# Design review: a minibinder for a transcriptional regulator from Cupriavidus

Target, a transcriptional regulator from Cupriavidus (possibly one domain of it): MNTPLNQSALASAVDALGGLSKAATALNVTTNRLANWLKRGVPAERCPDIEAATGVPCEVLRPDVNWQVLRRIPTHVHSNGELQQSVVSGDER

Starting design, the first reference: SIAMMIEMAAREYLRLMREGREYVADVKREDGSDKAPDAATAITEAKLTRQNNKLNRLLKLEAALQ

The predicted pose of the binder on its target:
């Protein structure tokens, strides 16, 4: 029986990358750490990296995190400078 | 305003994510094993959980004021 945990999508991505060892290399982590993520879930702070490498959405990896609100942040910060993100012009005014 | 509080809370969440990723990387360089990086991850996850709860409370408040 496949686990109904969000790890099913990550496991499929690991298989698509050619198995645990190749996936760990692609994600720049040890195989032990990736195996832990498959068992226990992905740390929230790694979800963007996993999505970028595998295509598995952050919302699937960690549905408890409010990713929609985080993506809305206008990150052209003048005084902070810690996080920058271009305004996407596709929404038109 | 509640919208500004939500924005600030979301910005802090993103800052904590970056800080946590850097913390794990620093600990791994010093320790060379998986045990210290796993502990650093747990610390980071606790911070992110608290901040996510704060963000969710602010979103509930915003909805209640609609």
């Amino acid at each position: 029986m496949n686990t109904p945990l969000n790890q099913s999508a990550l496991a499929s991505a690991v298989d698509a990358l050619g198995g645990l060892s190749k996936a760990a290399t692609a994600l720049n982590v040890t195989t032990n750490r990736l195996a832990n993520w498959l068992k226990r879930g992905v740390p929230a702070e790694r979800c963007p990296d996993i999505e970028a490498a595998t295509g598995v959405p952050c919302e699937v990896l960690r549905p408890d995190v409010n990713w929609q609100v985080l993506r809305r942040i206008p990150t052209h910060v003048h005084s902070n400078g810690e996080l920058q993100q271009s305004v996407v012009s596709g929404d038109e005014r | 305003s509640i919208a500004m509080m939500i924005e600030m809370a979301a910005r802090e969440y993103l800052r904590l994510m970056r800080e946590g990723r850097e913390y794990v990387a620093d600990v791994k360089r010093e320790d060379g094993s998986d045990k210290a990086p796993d502990a650093a991850t747990a610390i980071t996850e606790a911070k992110l959980t608290r901040q996510n709860n704060k963000l969710n409370r602010l979103l509930k408040l915003e909805a209640a004021l609609q």

Structures and binding outcomes here are all computed, not measured, and no design has been tested in the lab.

## 1. N56T

The first candidate changes one residue in helix 2 of the binder. In the reference, N56 only grazes the target's N66. Should N56T be adopted, the model predicts that the target will be held more tightly. T56 now hydrogen-bonds to the target's N66, and the neighboring binder residue N52 gains a hydrogen bond to the backbone of that same N66. A likely reason is that the smaller threonine still offers a polar group while letting this patch settle around N66. N56T is carried forward into the reference.

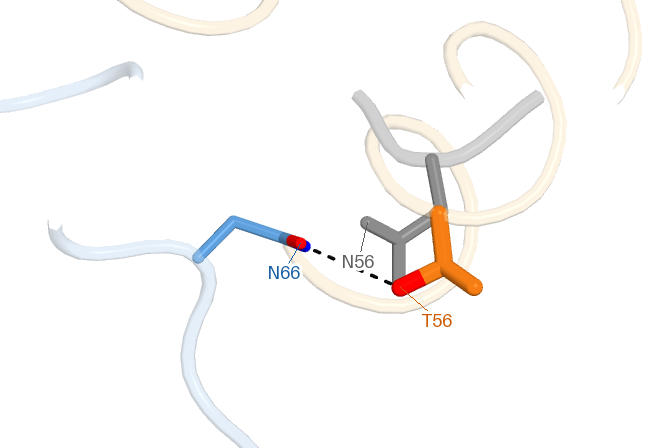
Close-up of N56T, with the old side chain in gray, the new one in orange and the target's N66 in blue. The close-ups each come from a single predicted structure, whose polar contacts are dashed; the description keeps to bonds found in a majority of the models.

## 2. I2V

I2 sits near the start of helix 1 and has no lasting contact with the target. Now, when it comes to I2V, predicted binding to the target stays where it was. V2 makes no steady contact either. Trading one greasy side chain for a slightly smaller one, away from the interface, probably gives the target nothing to notice. The reference keeps I2.

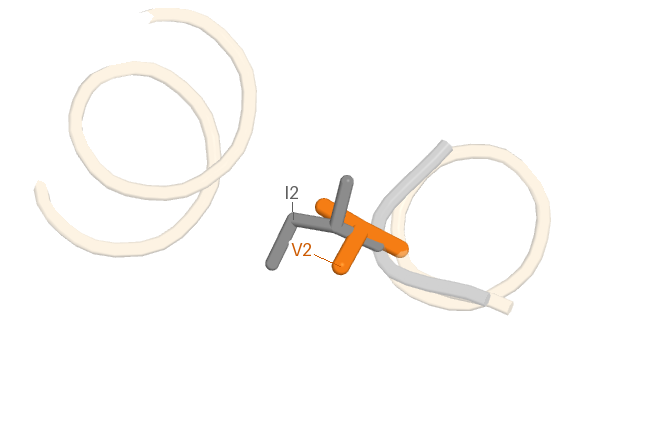
Close-up of I2V, where no target residue lies close enough to be drawn.

## 3. L48F

L48, in the middle of helix 2, lies against the target's E45. Due to L48F, the interaction is badly undermined, according to the prediction. The model no longer settles on a reliable placement for the binder, so there are no new contacts to read. Phenylalanine is bulkier and more rigid than leucine, and the likeliest explanation is that this spot cannot accommodate it. The reference keeps L48.

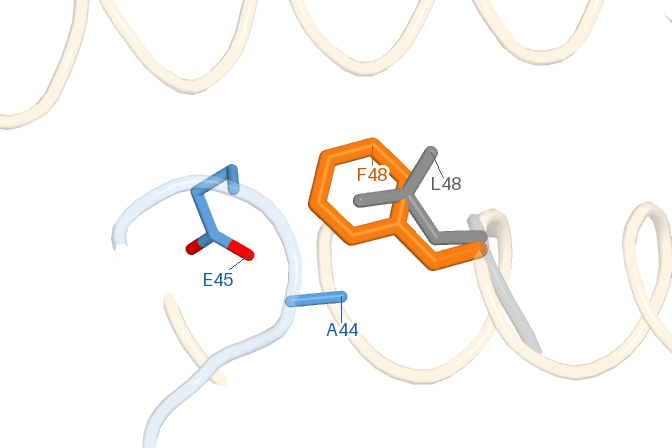
Close-up of L48F, laid onto the earlier design's pose, with the target's A44 and E45.

## 4. A10G + T41E + I43E

This candidate combines one mutation in helix 1 with two in helix 2. A10 packs against the target's I73, T41 rests on its P43, and I43 has no steady target contact. Per the model, binding after A10G + T41E + I43E, relative to the reference, moves upward. G10 keeps only light contact with I73 and L70. E41 forms a salt bridge with the target's R33, hydrogen-bonds to W37 and packs on W37 and P43, although it also sits near the like-charged E45 of the target. E43 still touches nothing steadily. Elsewhere, the binder's R29 now packs on T30 and its D34 on R33, while R21 loses a hydrogen bond to the backbone of the target's E45. Opposite charges meeting at R33 may help, but the three mutations arrive together and none can be credited alone. All three are carried forward.

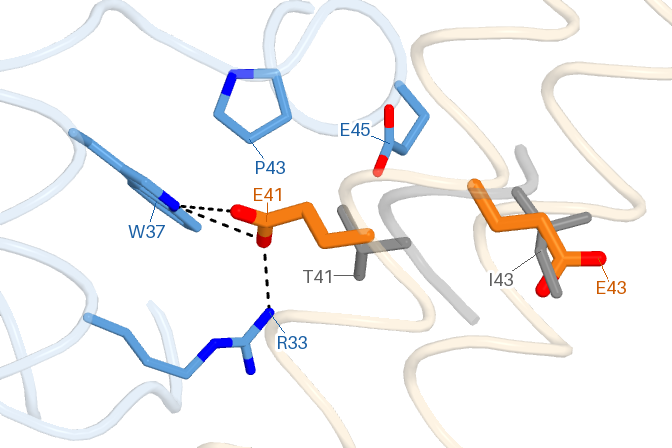
Close-up of T41E and I43E, with the target's R33, W37, P43 and E45.

## 5. P37A + T44V

Both mutations are in helix 2. P37 brushes the target's R33, and T44 packs on the target's E45. Basically, P37A + T44V is predicted to push binding nowhere. A37 packs more firmly on R33, while V44 has only a loose hold near E45. The binder's R11 gains a hydrogen bond to the backbone of the target's P74, and R29 lets go of T30. These gains and losses may simply cancel. The reference keeps P37 and T44.

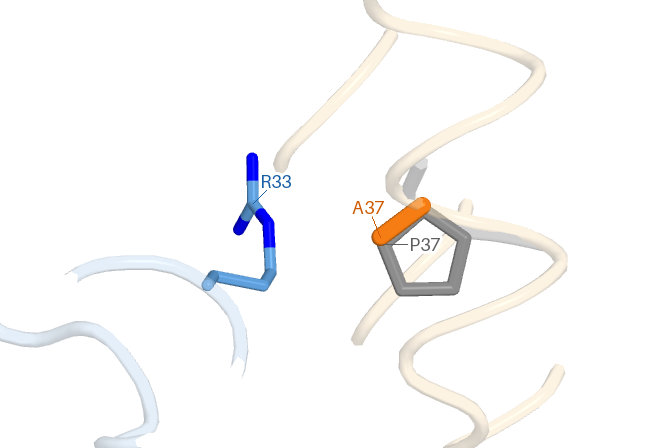
Close-up of P37A, with the target's R33.

## 6. E30V + T49S

E30, in helix 1, and T49, in helix 2, both lack steady target contacts. Note: E30V + T49S is expected to leave the complex with the target unchanged. V30 and S49 are equally uninvolved. With both side chains away from the interface, even the removal of a charge at position 30 seems to matter little. The reference stays as it was.

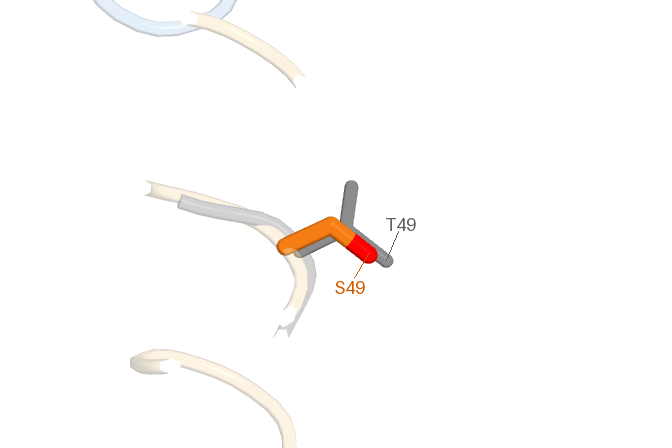
Close-up of T49S, where no target residue lies close enough to be drawn.

## 7. I6M + E7R

These neighbors sit early in helix 1. I6 lightly touches the target's V69, and E7 lightly touches I73 and P74. Should I6M + E7R be adopted, the model predicts that the target will be held much more weakly. Yet M6 reaches V69, R72 and I73, if only lightly, R7 packs on P74, and the binder's E62 gains a salt bridge with the target's R72. The losses lie further off: R29 leaves T30, and the binder's E45 leaves P43. The contacts do not account for so large a drop, and the two mutations cannot be separated. The reference keeps I6 and E7.

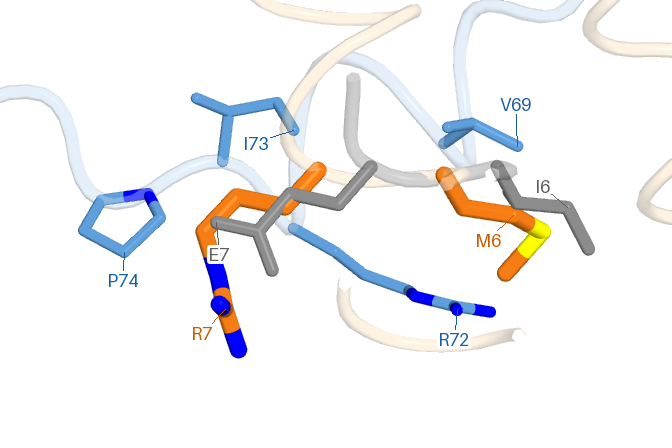
Close-up of I6M and E7R, with the target's V69, R72, I73 and P74.

## 8. V24N + L59V

V24, in helix 1, skims the target's R33 and E45. L59, late in helix 2, packs on N66 and V69. Now, when it comes to V24N + L59V, predicted binding to the target gets much worse. The backbone of N24 hydrogen-bonds to R33 and its side chain to the target's E45, but V59 keeps only a faint touch on V69. The binder's E41 packs on R33, while D38 loses its salt bridge there, R29 leaves T30 and the binder's E45 leaves P43. The shorter valine probably gives up useful greasy contact, though the pairing hides how much each mutation contributes. The reference keeps V24 and L59.

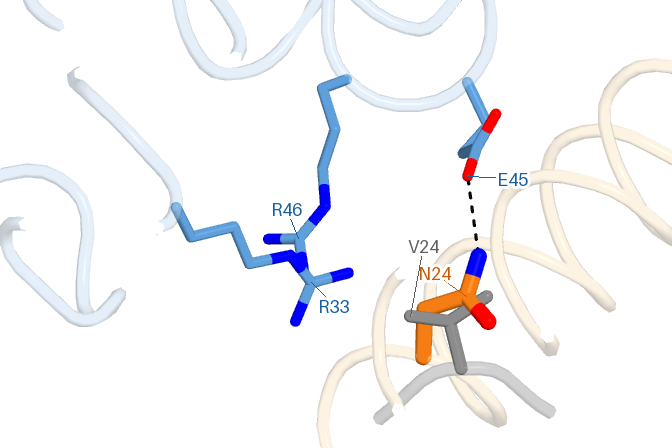
Close-up of V24N, with the target's R33, E45 and R46.

## 9. L14F + L48M + N52E

L14, in helix 1, packs on the target's L70 and I73. In helix 2, L48 lightly touches A44 and E45, and N52 hydrogen-bonds to N66 and to the backbones of D64 and N66. Due to L14F + L48M + N52E, the interaction is severely undermined in the model. No dependable pose emerges, so the new side chains have no contacts worth interpreting. Three interface positions change at once, one of them gaining a negative charge, and the cause cannot be assigned to any of them. The reference is unchanged.

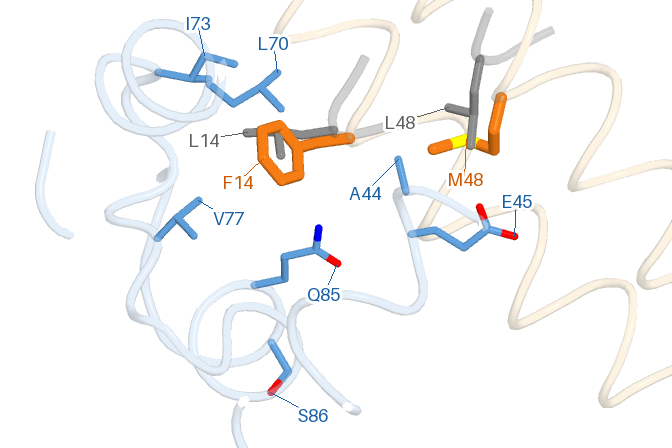
Close-up of L14F and L48M, with nearby target residues including A44, E45, L70 and I73.

## 10. M17F

M17, in helix 1, packs on the target's E45 and W67. Per the model, binding after M17F, relative to the reference, moves sharply downward. F17 actually touches more of the target: A44, E45, P48, W67 and V87. The binder's R21 also gains a hydrogen bond to the backbone of the target's E45, and V24 packs on R46, while R29 leaves T30. The contact pattern therefore does not explain the loss; a rigid ring may fit less comfortably here than flexible methionine. The reference keeps M17.

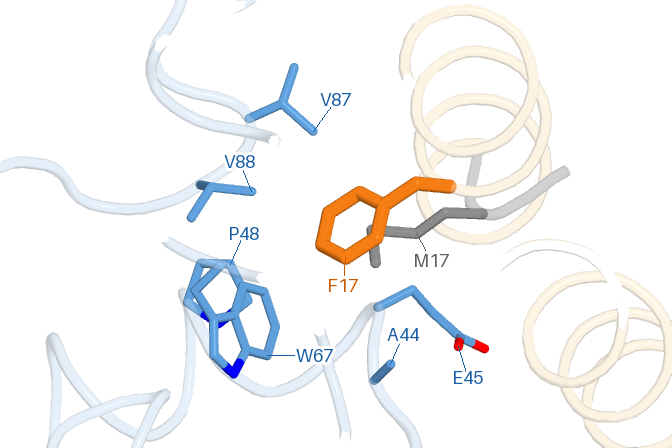
Close-up of M17F, with the target's A44, E45, P48, W67, V87 and V88.

## 11. K28Q + E30V + K60E

K28 and E30, in helix 1, and K60, in helix 2, all lack steady target contacts. Basically, K28Q + E30V + K60E is predicted to push binding nowhere. Q28 hydrogen-bonds to the target's R33 and to the backbone of its N28, while V30 and E60 remain uninvolved. The binder's D34 gains a hydrogen bond to N32 and P37 packs on R33, but R29 leaves T30 and the binder's E45 leaves P43. The new polar contacts may be offset by those losses. The reference keeps all three original residues.

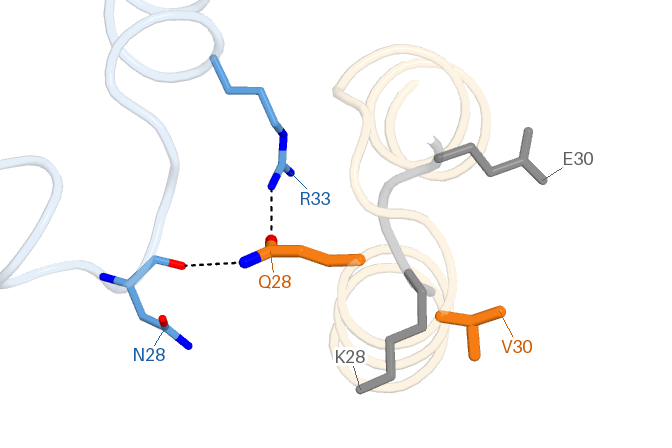
Close-up of K28Q and E30V, with the target's N28 and R33.

## 12. K28Q + A46R + K54Y

K28, in helix 1, is joined here by A46 and K54 in helix 2; none has a steady target contact. Note: K28Q + A46R + K54Y is expected to leave the complex with the target unchanged. Q28 hydrogen-bonds to the target's R33, while R46 and Y54 touch nothing steadily. Again D34 reaches N32 and P37 packs on R33, while R29 and the binder's E45 lose T30 and P43. A balance of gains and losses is again plausible. The reference stays as it was.

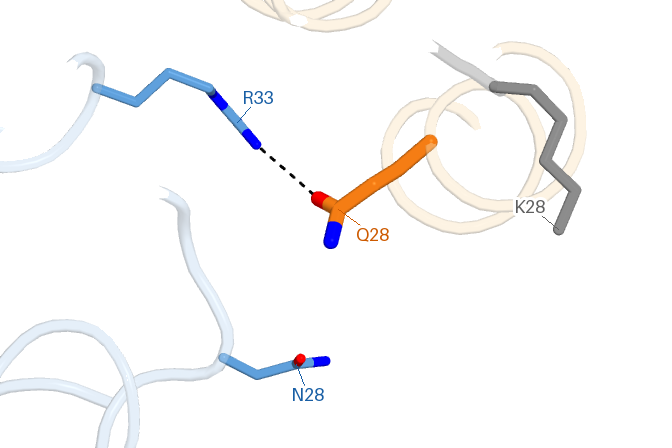
Close-up of K28Q, with the target's N28 and R33.

## 13. K28Q + P37A

K28, in helix 1, has no steady target contact, and P37, in helix 2, only brushes the target's R33. Should K28Q + P37A be adopted, the model predicts that the target will be held more tightly. Q28 hydrogen-bonds to R33 and A37 packs on it. The binder's D34 also hydrogen-bonds to N32, and L48 packs on the target's E45, though R29 leaves T30. Swapping a positive lysine for neutral glutamine plausibly suits a site beside an arginine. Still, neither mutation has been tried alone, so the credit belongs to the pair. Both are carried forward.

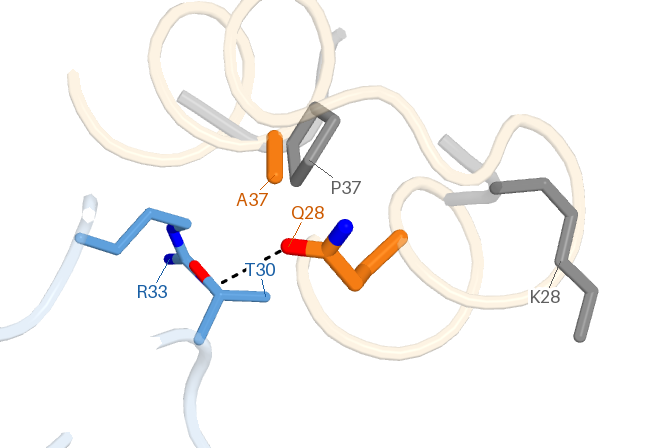
Close-up of K28Q and P37A, with the target's T30 and R33.

## 14. E41T

E41, in helix 2, has a salt bridge with the target's R33, a hydrogen bond to W37 and packing on P43, but lies near the target's like-charged E45. Now, when it comes to E41T, predicted binding to the target stays where it was. T41 hydrogen-bonds to R33 and still packs on P43. Q28 loses its hydrogen bond to R33, and D34 its bond to N32. Relief from the repulsion near E45 may compensate for the lost salt bridge. The reference keeps E41.

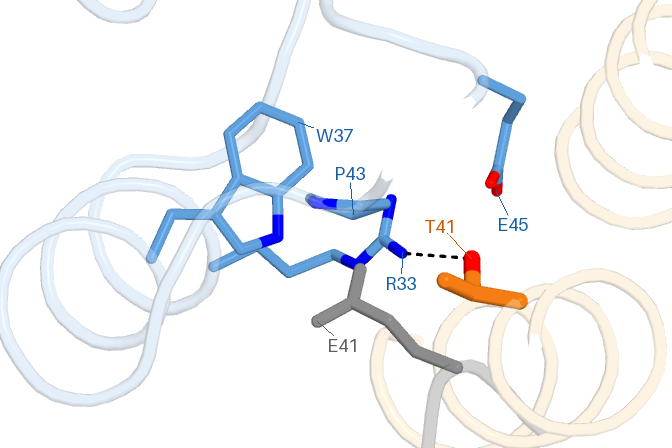
Close-up of E41T, with the target's R33, W37, P43 and E45.

## 15. R21H + E41F

R21, in helix 1, packs on the target's E45 and D49. E41, in helix 2, holds R33, W37 and P43 as before. Due to R21H + E41F, the interaction is heavily undermined, by the model's estimate. H21 barely reaches D49, while F41 packs on R33, P43, E45 and R46. Q28 loses its bond to R33, and D34 its bonds to T30 and N32. Weaker charge pairing on both helices is a reasonable suspect, but the two mutations are not separated. The reference keeps R21 and E41.

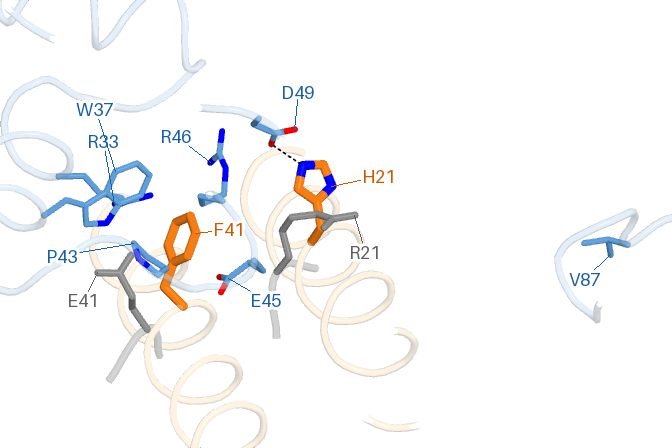
Close-up of R21H and E41F, with nearby target residues including R33, P43, E45 and D49.

## 16. Y13S + E41L + L59F

Y13, in helix 1, packs on the target's V65 and L70. In helix 2, E41 holds R33, W37 and P43, and L59 packs on N66 and V69. Per the model, binding after Y13S + E41L + L59F, relative to the reference, moves far downward. The binder's placement becomes unreliable, leaving no new contacts to interpret. Replacing a large aromatic with small, polar serine could well cost greasy contact at V65 and L70, but its share of the loss is unknown. The reference is unchanged.

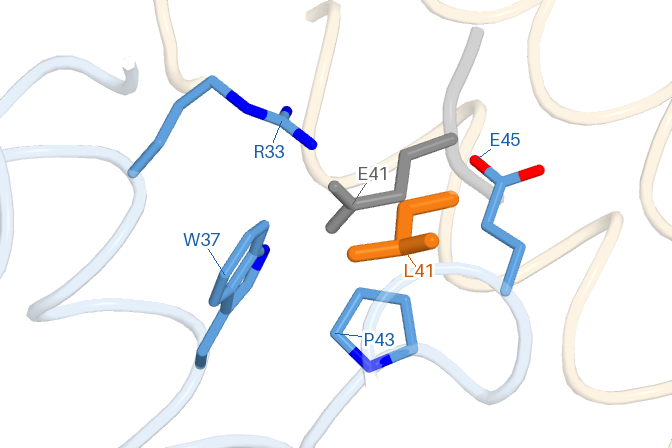
Close-up of E41L, with the target's R33, W37, P43 and E45.

## 17. Q28E + E41L + E45G

Q28, in helix 1, hydrogen-bonds to the target's R33. In helix 2, E41 holds R33, W37 and P43, while the binder's E45 forms a salt bridge with R62, hydrogen-bonds to the backbone of A44 and packs on P43. Basically, Q28E + E41L + E45G is predicted to push binding downward. E28 gains a salt bridge with R33 and L41 packs on R33 and P43, but G45 touches nothing steadily. D34 also loses its contacts with T30 and N32. Glycine has no side chain to replace what E45 did, which may outweigh the gain at 28, though the mutations come together. The reference keeps all three residues.

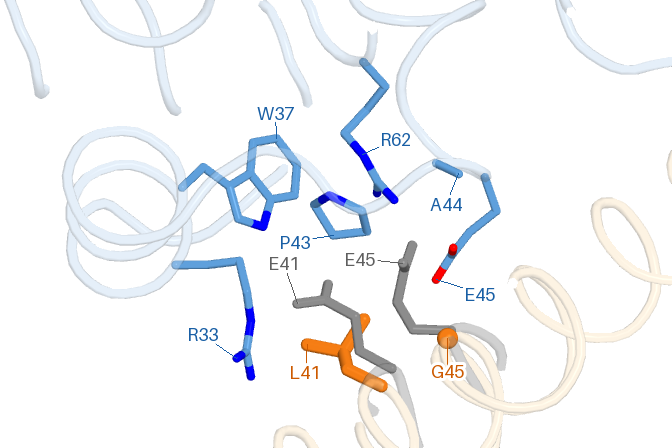
Close-up of E41L and E45G, with the target's R33, W37, P43, A44, E45 and R62.

## The final design

The overall best is the candidate with K28Q + P37A, which also carries N56T, A10G, T41E and I43E. It is predicted to bind far better than the starting design.

Final design: SIAMMIEMAGREYLRLMREGREYVADVQREDGSDKAADAAEAETEAKLTRQNNKLTRLLKLEAALQ

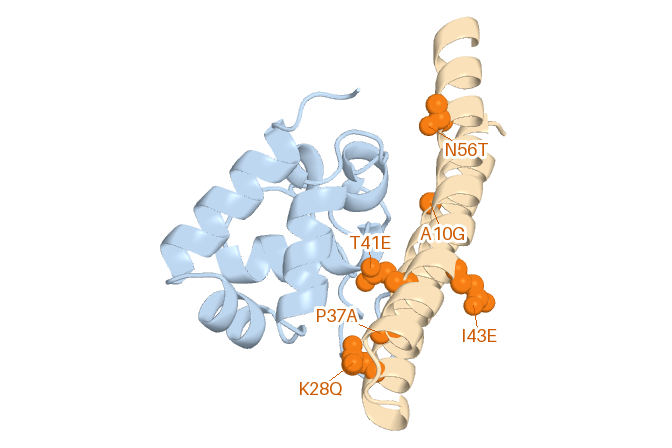
The whole final complex, with the target in pale blue, the binder in pale orange and the side chains that differ from the start as orange spheres.

## What this target wants from a binder

The predictions favor a greasy stripe along helix 1, with Y13, L14 and M17 facing the target's V65, W67, L70 and I73. Methionine at 17 has the clearest support, since phenylalanine alone costs a great deal despite touching more. Keeping Y13 and L14 is sensible, but their replacements were tried only in combinations.

In helix 2, position 48 wants leucine: phenylalanine alone is strongly disfavored. Leucine also looks best at 59, where both valine and phenylalanine appear in losing combinations. Threonine at 56 is the one gain traced to a single mutation, and it works beside N52 around the target's N66.

Charge matters around the target's R33, R62, E45 and D49. D34, D38 and the binder's E45 suit the arginines, and R21 suits the acidic pair. At 41, glutamate and threonine are predicted to be equivalent, so its salt bridge is not essential; phenylalanine and leucine there occur only in losing combinations. Glutamine at 28 and alanine at 37 are favored as a pair.

Positions 2, 30 and 49 tolerate modest changes and offer little to gain. The main things to avoid are added aromatic bulk at 17 and 48, and judging a mutation by its contact count alone.